# Substitutions in a minibinder against C11orf68

A methionine on a helix of human C11orf68 offers a flexible, oily side chain to a binder, with a second methionine, small alanines and several glutamates nearby. Here a 92-residue minibinder meets that surface with a helix and a sheet.

Target sequence: EDGFTAEHLAAEAMAADMDPWLVFDARTTPATELDAWLAKYPPSQVTRYGDPGSPNSEPVGWIAVYGQGYSPNSGDVQGLQAAWEALQTSGRPITPGTLRQLAITHHVLSGKWLMHLAPGFKLDHAWAGIARAVVEGQLQVAKVSPRAKEGGRQVICVYTDDFTDRLGVLEADSAIRAAGIKCLLTYKPDVYTYLGIYRANRWHLCPTLYESRFQLGGSARGSRVLDRANNVELT

Starting binder: SVTIRVEIRLGDRTYRFYWVVDSPEELRRFIELILEWLRYLGVDEVTVEVKADSPEEAREIAEILRELFKELGFKDVTIRVEGDKVEVTGTL

Here is the predicted structure of the unmutated complex.
Amino acid sequence: EDGFTAEHLAAEAMAADMDPWLVFDARTTPATELDAWLAKYPPSQVTRYGDPGSPNSEPVGWIAVYGQGYSPNSGDVQGLQAAWEALQTSGRPITPGTLRQLAITHHVLSGKWLMHLAPGFKLDHAWAGIARAVVEGQLQVAKVSPRAKEGGRQVICVYTDDFTDRLGVLEADSAIRAAGIKCLLTYKPDVYTYLGIYRANRWHLCPTLYESRFQLGGSARGSRVLDRANNVELT
Amino acid sequence: SVTIRVEIRLGDRTYRFYWVVDSPEELRRFIELILEWLRYLGVDEVTVEVKADSPEEAREIAEILRELFKELGFKDVTIRVEGDKVEVTGTL
Repeated sequence: EDGFTAEHLAAEAMAADMDPWLVFDARTTPATELDAWLAKYPPSQVTRYGDPGSPNSEPVGWIAVYGQGYSPNSGDVQGLQAAWEALQTSGRPITPGTLRQLAITHHVLSGKWLMHLAPGFKLDHAWAGIARAVVEGQLQVAKVSPRAKEGGRQVICVYTDDFTDRLGVLEADSAIRAAGIKCLLTYKPDVYTYLGIYRANRWHLCPTLYESRFQLGGSARGSRVLDRANNVELT
Repeated sequence: SVTIRVEIRLGDRTYRFYWVVDSPEELRRFIELILEWLRYLGVDEVTVEVKADSPEEAREIAEILRELFKELGFKDVTIRVEGDKVEVTGTL
């Protein structure tokens, strides 16, 4: 019924990016403080706009944990976007290989594993496990959305620094599973986000590069990973 | 289709966003949502760059953006239309 749901979500995501973040930064904060921080700011209780009774009194766009090795570098996003615009008017075919090459050329190589969970214990537990994995060095950077007023699903994003490095992406999946995460994971390169390419797009591109499904006893990784572009199981 | 670039200045930070929408009608609703959020956040300067499918569509979009910037209280609004491209800048 609401014809602007996808646009509304995109605008909300942009606004969240620009609002203040609650950050545990392992580069400047001792690891021994993590558990107290997690107890103070569980994502199911941190509210987007600082509702009465929540642990935050100000708006929060994201809750994040930065690992010891985190070095922010989004690459040449402006050049990426300019090249993308020029390519669209060139008449040349646009394929997944096109996006990969643009990402490589402009050094916009990061990507993220995503999981969606309802507010509550499972979300807070999953986030705590991810946050510990980041501080301990098994993962680099993660963020989780705060609780929305509507009480809808929240998202945990676990970043990797190079989506073209398949081994590195699979190692992040394994680290997520080692943290006890059993839900469906999807992997999206940041290049799609920076170019505003979502699931429904006129080029029929699939922004989800991989899917990971938990698999007890089936593989050393604890998951089964599907390459969506080639419809091939990697594990 | 309509390509939208938004550049936002907030303090000493610059944010850049990029989207593609299907029509000028979708553009109006999308930009209205974005500008409302930006006004709420108190950003310093917004530049919206749009590439339309035709010069006629670009002129239609320029008028839409001019109206939205003014209705939402942006100041020092400047509009440049060159062929199928529109650039609107406003401050708060």

All structures and outcomes described here are computed predictions, and none has been measured. Each variant is compared with the parent, the best design so far, and substitutions always refer to the binder.

## R16Y, D22E and E26L

Q: The binder's Arg16, on its second strand, rests against target Gln78. Its loop residue Asp22 has no lasting contact, and its helical Glu26 lies near the like charge of target Glu7. Is binding preserved with R16Y, D22E and E26L?

A: Preserved and improved, in the prediction, so this variant becomes the parent. Leu26 lies against target Phe4, Tyr16 grazes target Gln78, and Glu22 stays free. Easing charge repulsion may help, but no substitution is tested alone.

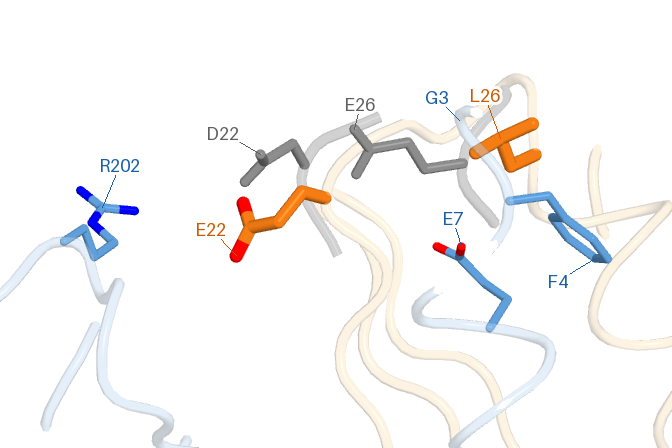
E26L and D22E, with old side chains gray, new ones orange, and target Gly3, Phe4, Glu7 and Arg202 blue. Each close-up shows one of several predicted models, with close polar atoms joined by dashes; the text follows the consensus of the predictions, so the two can differ.

## V50I

Q: The binder's Val50, on the third strand, has no persistent target contact. Does V50I do anything to binding at all?

A: Not really; it is predicted to be neutral, and the parent stays. Ile50 also misses the target, so its extra carbon probably matters little.

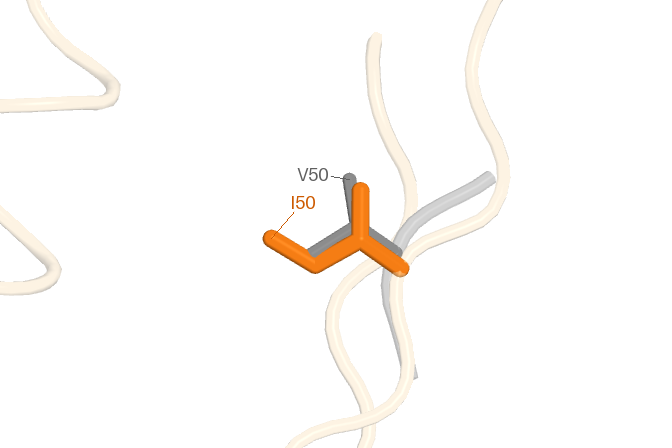
V50I, with no target residue close enough to show.

## E22D and E36R

Q: Neither Glu22 in the binder's loop nor Glu36 on its first helix engages the target. Does the variant with E22D and E36R bind more tightly or more loosely than the parent?

A: Neither; it is expected to bind about as well and is not kept. Both new residues remain off the interface, which may explain why even a charge reversal is tolerated.

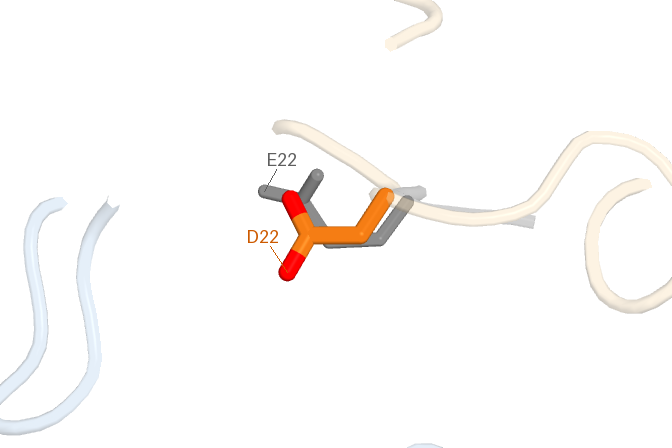
E22D, with no target residue near enough to draw.

## F30K

Q: Phe30, on the binder's first helix, nestles against target Phe4, Glu7 and Ala10. Does F30K strengthen the binder's hold?

A: No, predicted binding gets far weaker, and Phe30 stays. The variant cannot be placed reliably on the target, so its contacts are unknown. Lysine probably cannot replace the ring's broad nonpolar surface, even with a target glutamate nearby.

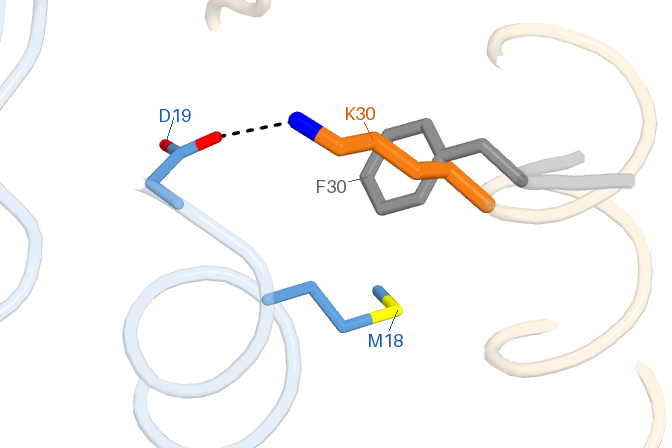
F30K, with the old binder overlaid on the new pose beside target Met18 and Asp19.

## E22D

Q: The binder's loop residue Glu22 has no regular partner on the target. Does E22D alone disrupt association?

A: No, modelled association is essentially unaffected, and the parent is unchanged. Asp22 keeps the charge on a shorter side chain and likewise finds no partner.

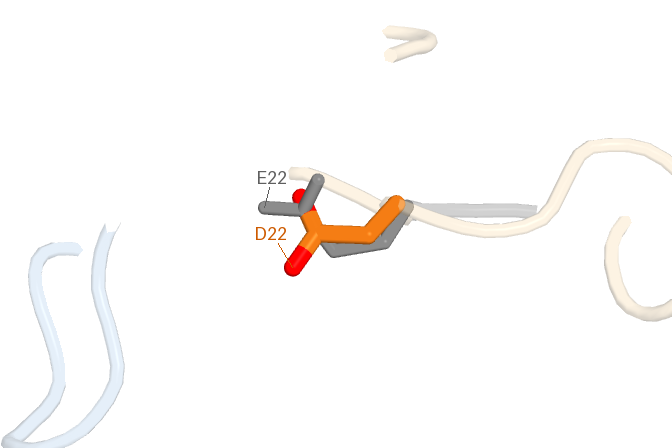
E22D, with no target residue within drawing range.

## L26R

Q: Leu26, on the binder's first helix, leans on target Phe4. Is binding preserved in the L26R variant?

A: It is predicted to improve, and Arg26 is carried forward. Arginine still touches target Phe4, while adding a salt bridge to target Glu7 and a hydrogen bond to the backbone of target Gly3. Its long stem plausibly does leucine's job while its charged tip reaches polar partners.

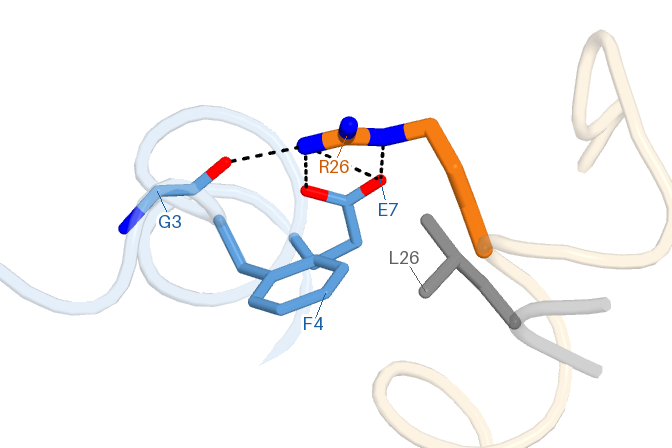
L26R beside target Gly3, Phe4 and Glu7.

## L10K, Y16R and E22D

Q: The binder's first-strand Leu10 brushes target Met18, its Tyr16 grazes target Gln78, and its Glu22 is free. Do L10K, Y16R and E22D do anything to binding?

A: Yes, they slightly weaken predicted binding, so the parent stands. Lys10 loses touch with target Met18, Arg16 still skims target Gln78, and Asp22 remains free. These small changes do not single out a cause.

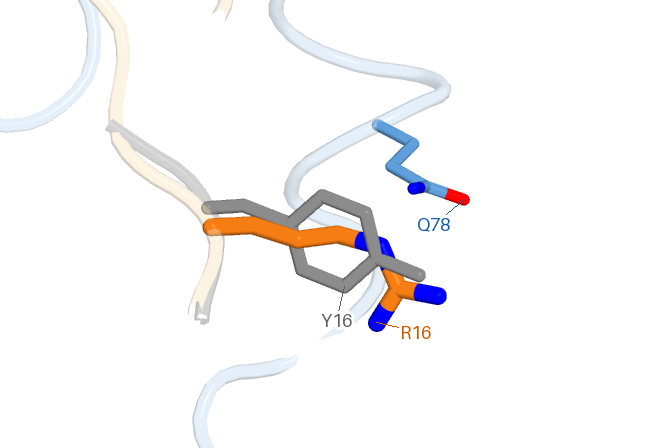
Y16R beside target Gln78.

## W37K and L38I

Q: On the binder's first helix, Trp37 covers target Ala11, Glu12, Ala15 and Tyr49, while Leu38 meets target Met14 and Met18. With W37K and L38I, is binding tighter or looser?

A: Neither; computed binding is about the same, and the parent stays. Lys37 keeps the alanine contacts, forms a salt bridge with target Glu12 and hydrogen-bonds to target Tyr49. Ile38 retains only target Met14. The polar gains may offset lost packing.

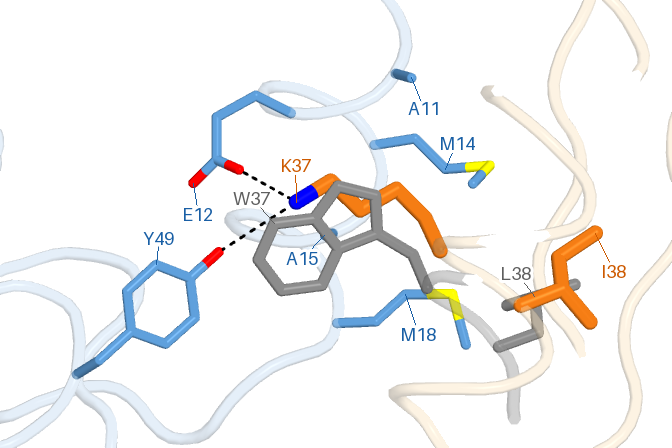
W37K and L38I among target Ala11, Glu12, Met14, Ala15, Met18 and Tyr49.

## R5T, Y16R and Y18T

Q: In the binder's sheet, Arg5 hydrogen-bonds to target Gln81 and pairs with target Glu85. Its Tyr16 grazes target Gln78, and its Tyr18 lies against target Gln81 and Leu195. Do R5T, Y16R and Y18T strengthen the hold?

A: No, predicted binding gets far weaker, and the variant is dropped. No dependable bound arrangement emerges. Threonine is probably too short to replace the binder's Arg5 or Tyr18, though the loss cannot be assigned to either.

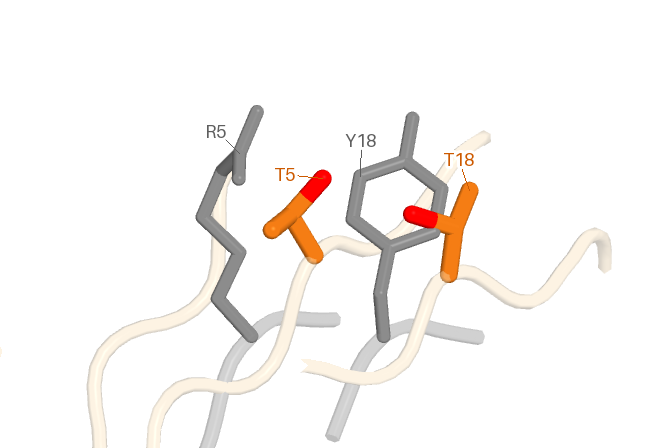
Y18T and R5T, with the old binder overlaid on the new pose and no target residue close enough to show.

## L10K, E22D and R26E

Q: The binder's Leu10 brushes target Met18, its Glu22 is free, and its Arg26 engages target Gly3, Phe4 and Glu7. Do L10K, E22D and R26E disrupt association?

A: No, predicted association is slightly promoted, making this the parent. Glu26 again sits near target Glu7, but now forms a salt bridge with target Arg199 and a hydrogen bond with target Tyr198. Asp22 just reaches target Arg202, and Lys10 has no lasting contact. Position 26 seems able to find partners with either charge, although no single substitution can be credited.

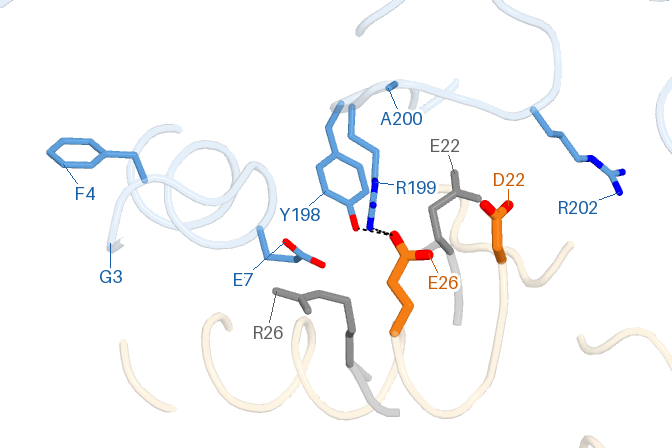
R26E and E22D near target Phe4, Glu7, Tyr198, Arg199 and Arg202.

## I34L and L41H

Q: Along the binder's first helix, Ile34 contacts target Ala11 and Met14, and Leu41 contacts target Ala15 and Met18. Is binding preserved with I34L and L41H?

A: No, it is predicted to fall sharply, and the parent remains. The variant's placement is too uncertain to give contacts. Polar histidine may suit this oily patch poorly, and leucine's different branching may also spoil the fit.

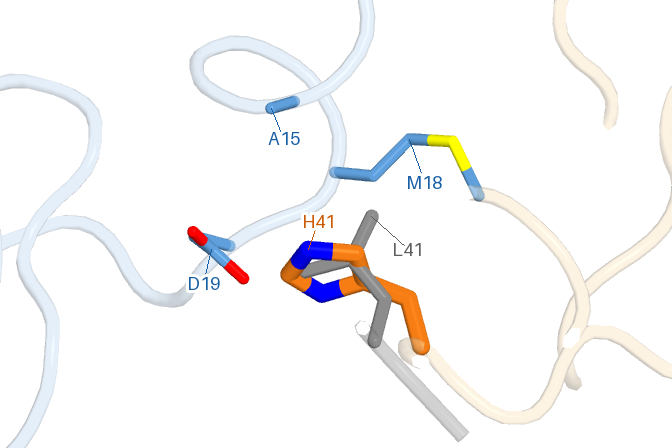
L41H beside target Ala15, Met18 and Asp19.

## Y16R and K51L

Q: The binder's Tyr16 now lacks a stable contact, and its third-strand Lys51 only skims target Glu85. Do Y16R and K51L do anything to binding?

A: They probably weaken predicted binding and are not kept. Arg16 grazes target Gln78, and Leu51 rests against target Glu85. Replacing a positive charge with hydrocarbon beside that acid could be unfavorable, but K51L is not tested alone.

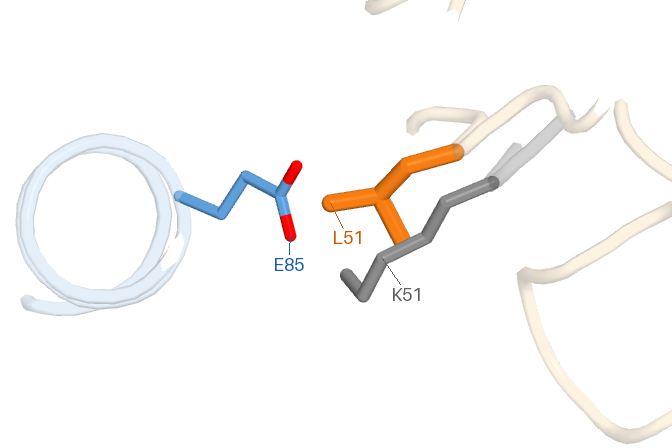
K51L beside target Glu85.

## Y16R and E36L

Q: Neither the binder's strand residue Tyr16 nor its helical Glu36 holds the target. Does the variant with Y16R and E36L bind more tightly or more loosely?

A: Neither; it is modelled to bind about as well, so the parent stays. Arg16 and Leu36 also lack lasting contacts, suggesting that both positions are tolerant.

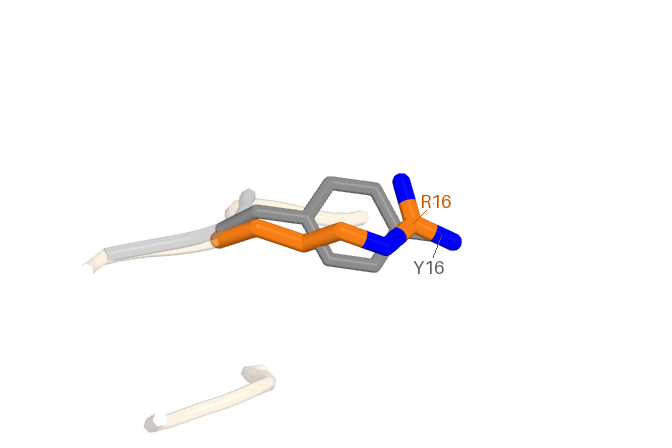
Y16R, with no target residue near enough to draw.

## T3V and Y16R

Q: Thr3, on the binder's first strand, touches target Glu85, while its Tyr16 is free. Do T3V and Y16R strengthen the hold?

A: No, predicted binding stays roughly where it was, and the parent is retained. Val3 keeps the contact with target Glu85, and Arg16 has no steady partner. Valine resembles threonine in shape, so the hydroxyl appears dispensable.

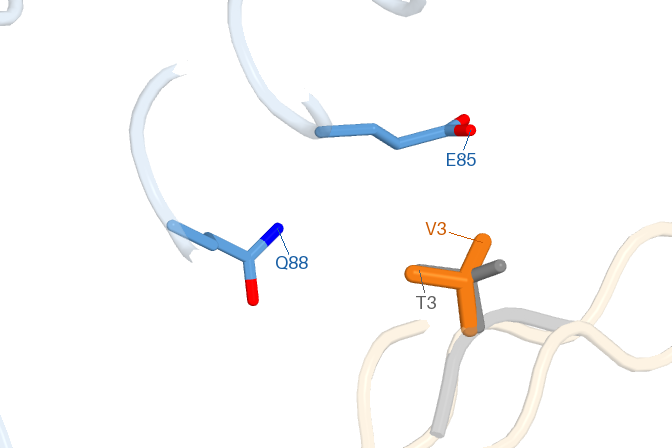
T3V beside target Glu85 and Gln88.

## What the target wants from a binder

The best design overall is the variant made by L10K, E22D and R26E: SVTIRVEIRKGDRTYYFYWVVDSPEELRRFIELILEWLRYLGVDEVTVEVKADSPEEAREIAEILRELFKELGFKDVTIRVEGDKVEVTGTL

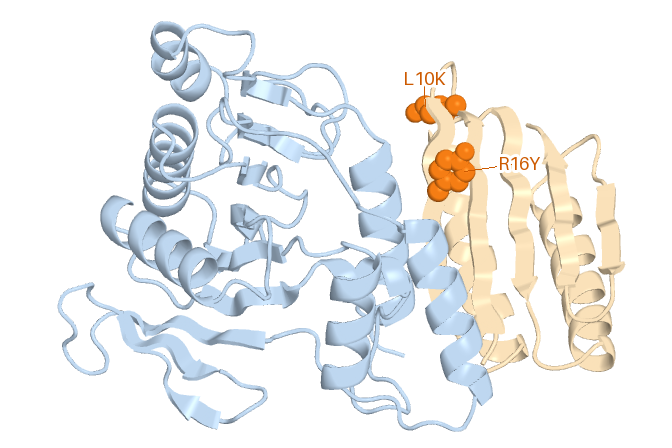
The final complex, with the target pale blue, the binder pale orange, and side chains that differ from the start as orange spheres.

This design is predicted to bind far better than the start, with a confidently modelled interface. Because positions 22 and 26 revert, it differs only by L10K and R16Y. Neither residue steadily touches the target, so their contacts do not explain the gain.

The predictions favor a nonpolar binder face over target Ala10, Ala11, Met14, Ala15 and Met18. The binder's helix supplies Phe30, Ile34, Leu38 and Leu41, and its sheet adds Ile8, Tyr15, Phe17 and Trp19, although these sheet residues are never varied. Near target Gln81 and Glu85, the predictions favor keeping the binder's long, positive Arg5 and aromatic Tyr18 together, and probably its Lys51.

Binder position 26 accepts either charge, pairing with target Glu7 or Arg199, while positions 3, 22, 36, 37, 38 and 50 tolerate the substitutions tried. The predictions most clearly disfavor lysine at position 30, the combination of I34L and L41H, and the variant that shortens both Arg5 and Tyr18 to threonine.